The binder covered a largely hydrophobic surface of the zinc-ribbon 15 domain-containing protein from Cetobacterium, formed by strands and adjoining loops and bordered by basic side chains. All structures and effects on binding described here came from computation rather than measurement.

Target sequence, possibly one domain of the protein: MIFVGIFGLKDSEEKLREVDFECTGCLSEKVQLFALRRVFEIFFIPIITLKKKYIIACNSCNSVYKLKDEKMEEVLLKGKVRYEDVEKILKQS

Starting binder sequence: NPAAERAFMRIIRVFTRRLVRAIRRGDLDEIRRVGRESARTARNAGFPRLARDIERAAAAILYDLQN

Structure prediction before any mutation:
């Protein structure tokens, strides 16, 4: 988050649902799906979203994975994430 | 001073409109141009702090869009 006078870039997180995914860090079968947004604000009023990405986060080991954008609808509908649906690993411990 | 307040807000409104249009088009060169031109307008109108903030905001947006 960056504020410069009346201007700002704010990160927001939206929890969407739990999904099934075998977390590689802790072998947990459940992870949380989020939408993350980076938003430009003026006078703390949201003006435009610069970025939106979909991630899954394991609460047990704090591993974070970025999903392929085109898989979001399928994952939301079915509640399952396959290895091939992951674009990259953002954090792994 | 109402006139100064109106000029200040007009600069912000024009900057915002041009910036949003450039972001939607993905036109990074336009974002740079909008930042530079709006900051110049702000400086010429007697708002050097706003000018600096415009420059920094445009730079932060450019960095974010490239990373």
């Amino acid at each position: 988050m960056i504020f410069v006078g009346i201007f700002g870039l704010k990160d927001s997180e939206e929890k969407l649902r739990e999904v099934d995914f075998e977390c590689t860090g802790c072998l947990s079968e459940k992870v949380q799906l989020f939408a993350l947004r980076r938003v430009f604000e003026i006078f703390f009023i949201p003006i435009i979203t610069l970025k939106k990405k979909y991630i899954i986060a394991c609460n047990s080991c704090n591993s974070v994975y970025k999903l392929k954008d085109e898989k979001m609808e399928e994952v939301l509908l079915k509640g399952k994430v396959r290895y091939e649906d992951v674009e990259k690993i953002l954090k792994q411990s | 001073n109402p006139a100064a307040e109106r000029a200040f807000m007009r600069i912000i409104r024009v900057f915002t409109r041009r910036l949003v249009r450039a972001i939607r088009r993905g036109d990074l060169d336009e974002i740079r141009r909008v930042g530079r031109e709006s900051a110049r307008t702000a400086r010429n109108a007697g708002f050097p702090r706003l000018a600096r903030d415009i420059e920094r905001a445009a730079a932060a947006i450019l960095y974010d869009l490239q990373n």

From helix 1 of the binder, M9, I12, F15, T16, L19, V20 and I23 lay across target I6, F7, F40, I42, F43, I48 and L50. Helix 3 gathered binder L50, D53, I54 and A57 around target F7 and extended to target R38 and K51. Each mutant was built from and compared with the reference, the best design so far, which at first was the starting binder. All changes were made in the binder.

T16L/R56E/I61T was predicted to be highly unfavorable for binding. Binder T16 had rested against target I42, R56 against target V4, and I61 against target F40 and L50, but the mutant could not be placed reliably on the target. A small, polar threonine may have been a poor match for the hydrophobic neighbors of position 61, although the three changes could not be separated.

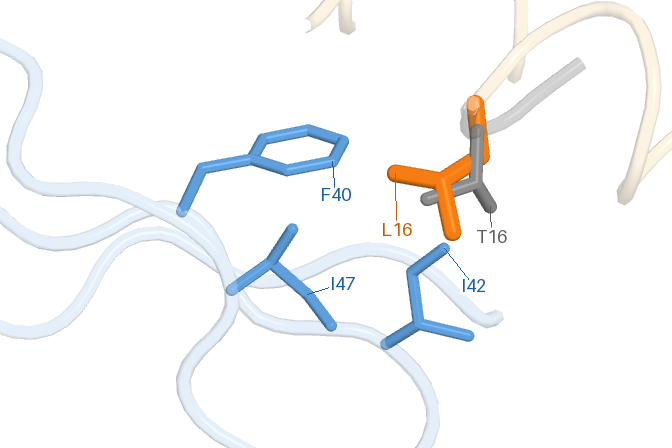
T16L is shown near target F40, I42 and I47, with the old side chain in gray, the new one in orange and target residues in blue. Only one of the repeated predictions is pictured each time, with dashes for its possible hydrogen bonds; only those that persist from model to model count as bonds in the text.

Introducing I12T/D53L/L65R sharply lowered predicted binding. In the reference, binder I12 met target I6 and F43, D53 met target V4 and F7, and L65 grazed target L50. No dependable model of the new complex emerged. Two aliphatic side chains facing nonpolar surface had become polar or charged, a plausible source of the loss.

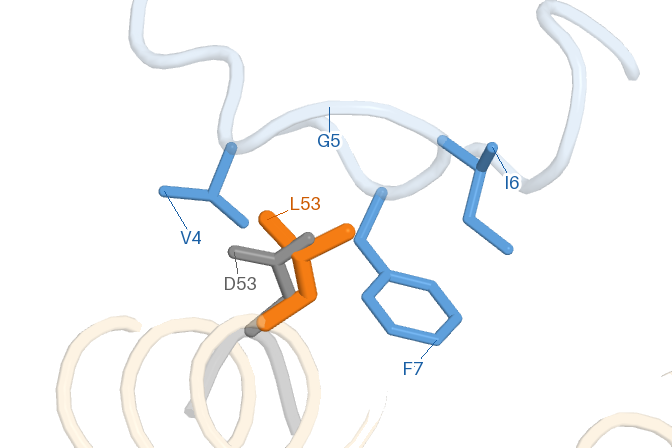
D53L is shown with target V4, G5, I6 and F7.

The D53W mutant was predicted to be about as good a binder as the reference. The indole kept the aspartate's contacts with target V4 and F7 and spread onto the intervening loop residues, G5 and I6. Covering more of this loop apparently brought little net benefit, and D53 was retained.

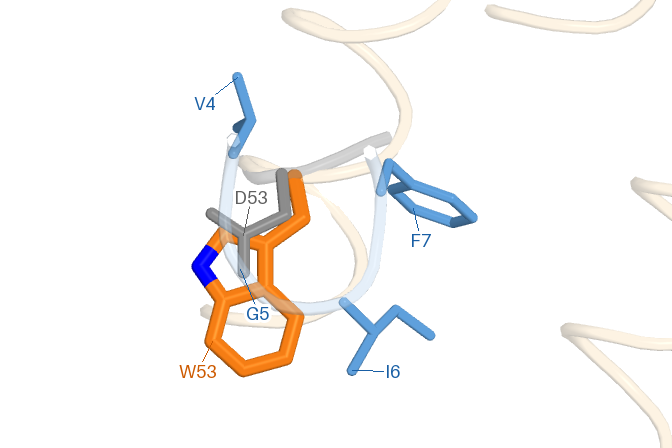
D53W is shown beside the target segment from V4 to F7.

D64P gave a much worse predicted binder, with no trustworthy bound arrangement. The aspartate had lain against target L50, formed salt bridges with target R38 and K51, and hydrogen-bonded through its backbone to that lysine. Proline has neither a charge nor an amide hydrogen, so it probably both removed the ion pairs and disturbed the end of helix 3.

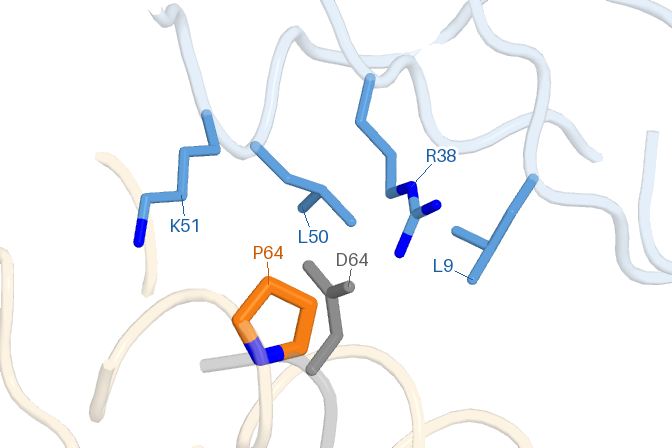
D64P is shown among target L9, R38, L50 and K51.

I23L/L50M/L65M had a strongly unfavorable computed effect. Binder L23 still reached target I48 and L50, but neither methionine held a steady contact, so binder position 50 no longer helped cover target F7. Elsewhere, binder I61 lost target L50, and D64 lost its close fit against target R38 and L50. These losses at unchanged positions suggested that helix 3 had shifted.

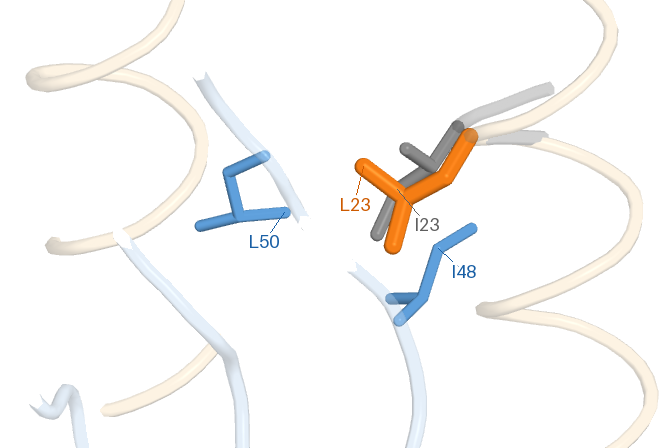
I23L is shown next to target I48 and L50.

Introducing F15G/L50W/A60I greatly reduced modelled binding. Isoleucine at position 60 settled against target L9, which alanine had only brushed, and binder L65 gained contact with target L50. However, target F7 lost the side chains at binder positions 15 and 50: glycine offered nothing in place of the ring, and tryptophan merely skimmed target I6. Uncovering target F7, perhaps compounded by a helix-weakening glycine, seemed to outweigh the gains.

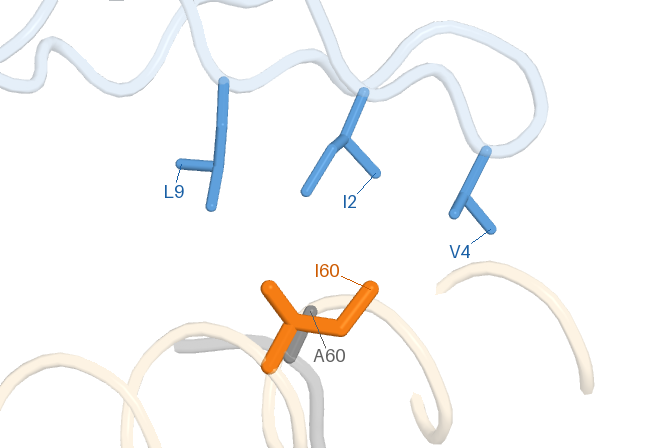
A60I is shown with target I2, V4 and L9.

The D64W mutant was a better predicted binder than the reference. It gave up the salt bridges to target R38 and K51, but its indole lay against target L36, R37, R38, L50 and K53. W64 also hydrogen-bonded to the backbone of target K51 and, through its own backbone, to target K53, while binder N67 gained backbone hydrogen bonds with target K53 and K88. Arginine and lysine carry long aliphatic stems beneath their charges, which may explain why this basic border suited a broad aromatic ring. This mutant became the reference.

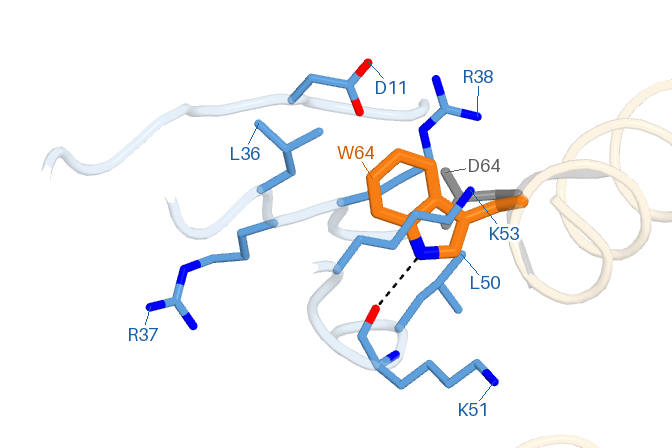
D64W is shown near target L36, R37, R38, L50, K51 and K53, with the old binder superimposed on the new pose.

M9F/R56L/A57F produced a far worse binder in the prediction. Binder F9 made fuller contact with target F43, and L56 stayed against target V4. F57 reached beyond target F7 to G8, L9 and F40, while binder I61 lost its contact with target F40. The rigid ring may have crowded its helical neighbor, although either of the other changes could have contributed.

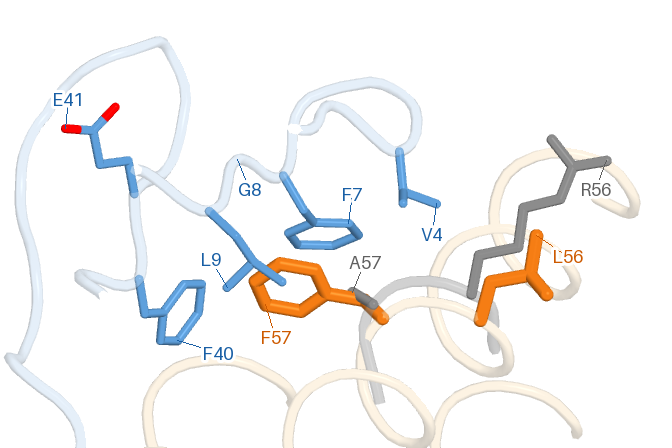
A57F and R56L are shown with target V4, F7, G8, L9 and F40.

R24N had essentially no effect on computed binding. The arginine had leaned on target I48, which the shorter asparagine scarcely reached. That contact appeared dispensable, perhaps because binder V20 and I23 also covered the same residue. The reference kept R24.

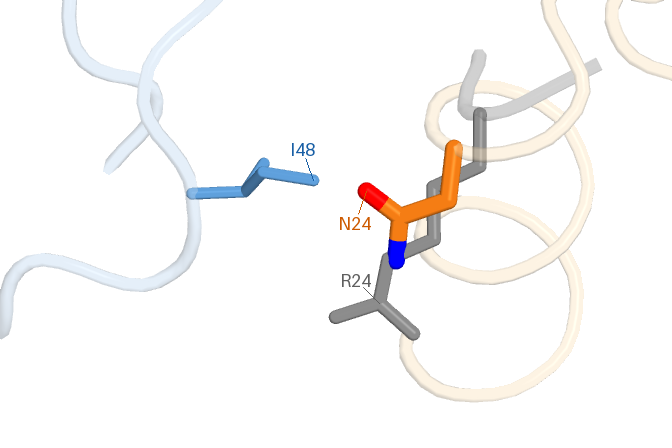
R24N is shown beside target I48.

Introducing I12L/I54E/W64M lowered expected binding drastically and left the binder without a reliable position on the target. Binder I12 had contacted target I6 and I42, I54 had adjoined target F7, and W64 had occupied the basic border. Placing a carboxylate beside target F7 was probably costly, as was losing the indole, but neither change was tested alone.

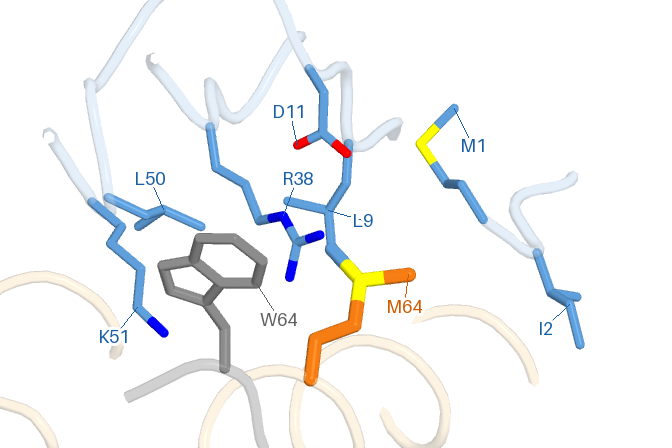
W64M is shown with target residues including L9, R38, L50 and K51.

The V20I mutant was modelled to bind about as well as the reference. With an extra methylene group, the side chain exchanged contact with target I48 for contact with target I47. One aliphatic partner seemed to serve as well as the other, and the change was not carried forward.

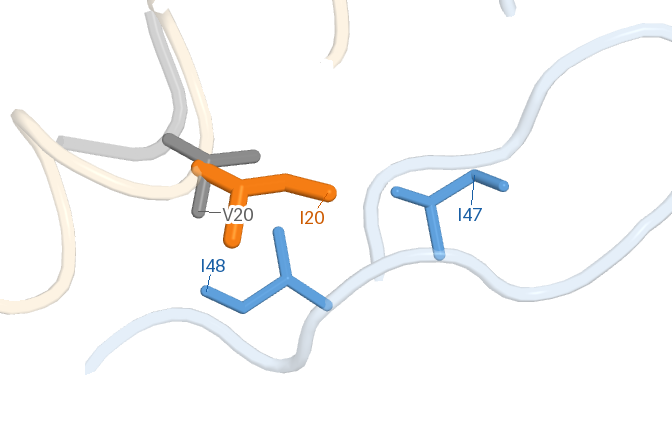
V20I is shown with target I47 and I48.

L28Y/D53E/W64D made a worse predicted binder. Position 28, in helix 2, had no lasting target contact before or after. Binder E53 kept target F7, but both it and binder R56 lost target V4. Aspartate at position 64 recovered a salt bridge with target R38 while giving up target L36, R37 and K53, and binder N67 lost its backbone bonds with target K53 and K88. Undoing the tryptophan's interactions probably accounted for at least part of the decline.

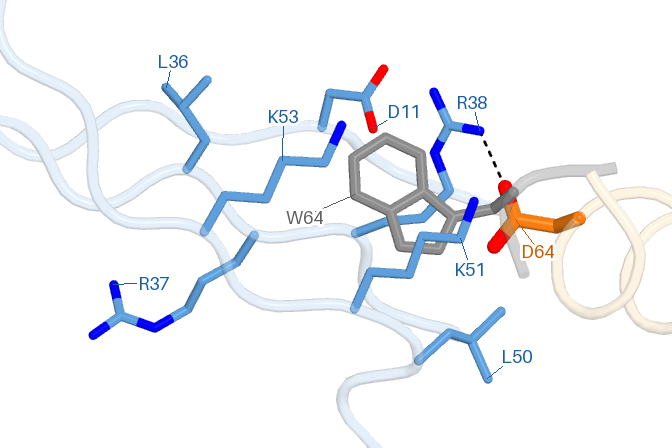
W64D is shown among target L36, R37, R38, L50, K51 and K53.

A57P/A60R/L65V was computed to be very unfavorable, and no credible complex was obtained. Binder A57 had sat against target F7, A60 had lightly touched target L9 and R38, and L65 had met target K51. Proline may have distorted helix 3 at the heart of the interface, and the new arginine may have been repelled by target R38.

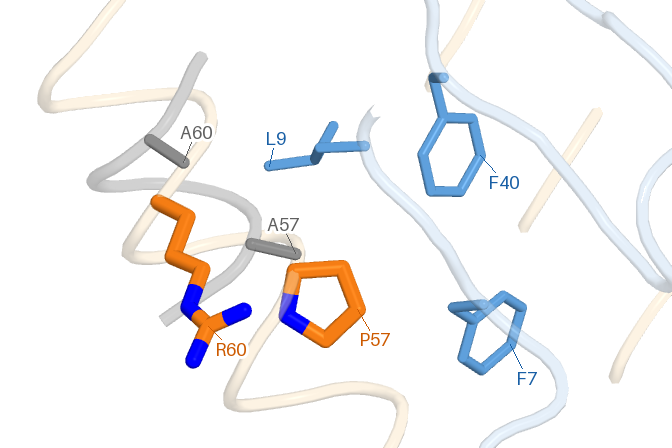
A57P and A60R are shown near target F7, L9 and F40.

Introducing L19Y left predicted binding about the same. Leucine had fitted against target F40, whereas tyrosine made only glancing contact with it. Binder I12 meanwhile gained target F43, which may have offset that loss. The reference kept its leucine.

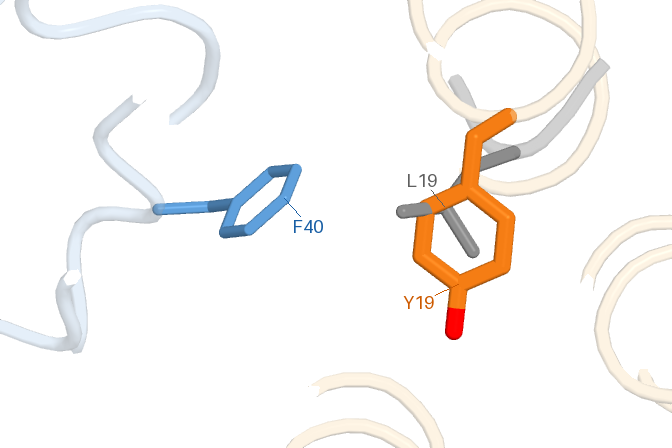
L19Y is shown beside target F40.

The I23Y mutant was a worse predicted binder than the reference. Tyrosine preserved the contacts with target I48 and L50 and added a hydrogen bond to the backbone of target K51. Binder I12, L19 and A57 also gained target F43, I48 and F40, respectively. The contacts thus did not explain the result, though the cost of accommodating a bulky, partly polar ring was one possibility.

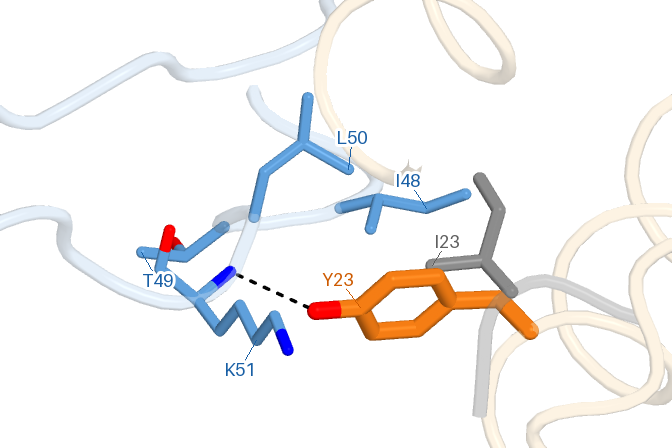
I23Y is shown along target I48, T49, L50 and K51.

I12V/L19F/D53N yielded a weaker binder in the model. Binder F19 maintained contact with target F40, and N53 with target V4 and F7. The shorter valine at position 12 held target I6 but no longer reached target I42. This thinning of hydrophobic coverage offered a possible explanation, without excluding the other changes.

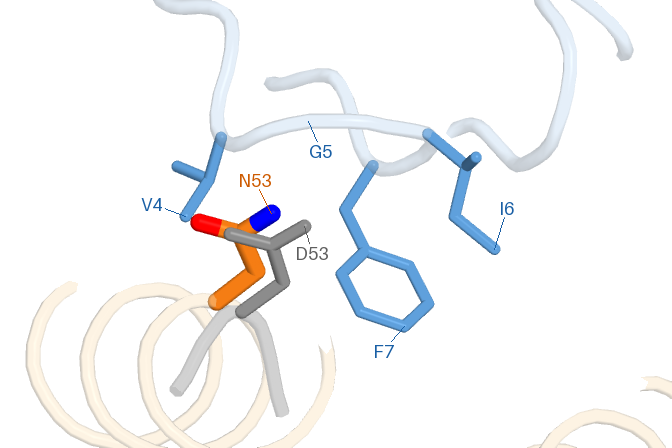
D53N is shown with target V4, G5, I6 and F7.

F15K/R24N/A60S was strongly unfavorable for predicted binding, and the mutant's placement was uncertain. Binder F15 had covered target F7, R24 had met target I48, and A60 had been just within reach of target L9 and R38. Because R24N alone had been neutral, suspicion fell on the other changes, especially the replacement of an aromatic partner of target F7 with a charged lysine.

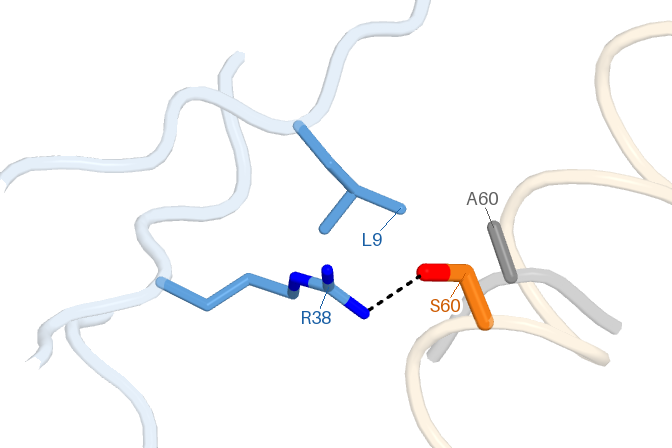
A60S is shown near target L9 and R38.

Introducing F8Y/I11T/A57M raised predicted binding to the target. Where alanine had reached only target F7, methionine extended across target V4, F7, G8, L9 and F40. Binder Y8 made a faint new contact with target I6, position 11 remained without a steady partner, and W64 lost target R37. Unlike the mutant containing A57F, this one kept binder I61 against target F40, suggesting that a flexible chain could fill the space without displacing its neighbor. M57 was the likeliest contributor, but no mutant isolated it, and all three changes were carried forward.

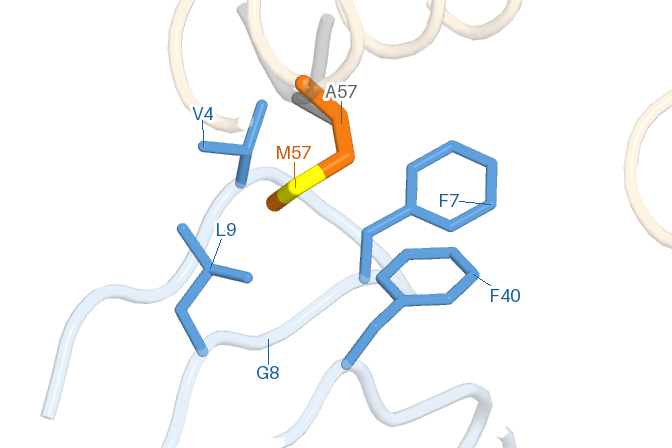
A57M is shown with target V4, F7, G8, L9 and F40.

The F8Y/I11T/A57M mutant was the best design overall. It differed from the starting binder by F8Y/I11T/A57M/D64W and was predicted to bind far better, with a confidently modelled interface.

Final binder sequence: NPAAERAYMRTIRVFTRRLVRAIRRGDLDEIRRVGRESARTARNAGFPRLARDIERMAAAILYWLQN

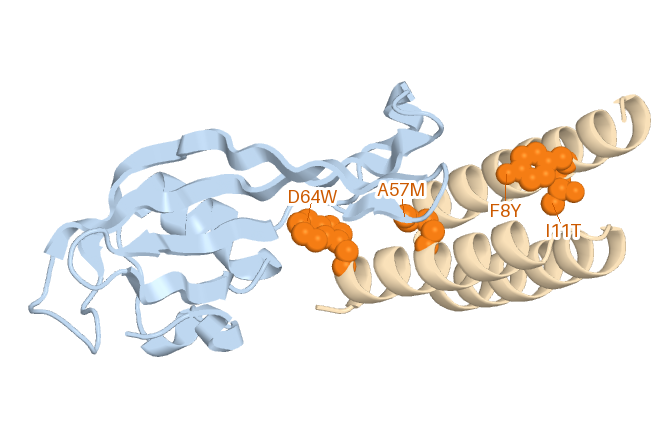
The final complex is shown with the target in pale blue, the binder in pale orange and the side chains that differ from the start as orange spheres.

The predictions favored a binder with continuous, closely fitted hydrophobic coverage. Target F7 was enclosed by binder F15, L50, I54 and M57, with the flexible methionine also reaching target L9 and F40. Aliphatic side chains at binder positions 12, 23 and 61 covered target I6, F40, I48 and L50. The clearest single preference was at binder position 64, where tryptophan, combining broad contact with a hydrogen bond to the target backbone, suited the basic border better than a salt-bridging aspartate. Binder positions 19, 20, 24 and 53 each tolerated the one change tested there alone.

The predictions disfavored proline in helix 3 and tyrosine at binder position 23. Less directly, because the changes came in groups, they argued against small or polar replacements at binder positions 12 and 61, glycine or charge at 15, charge at 54, and a rigid ring at 57. Additional contact was not sufficient in itself: the favored designs enlarged the side chains at positions 57 and 64 while keeping target F7 and F40 covered by their existing partners.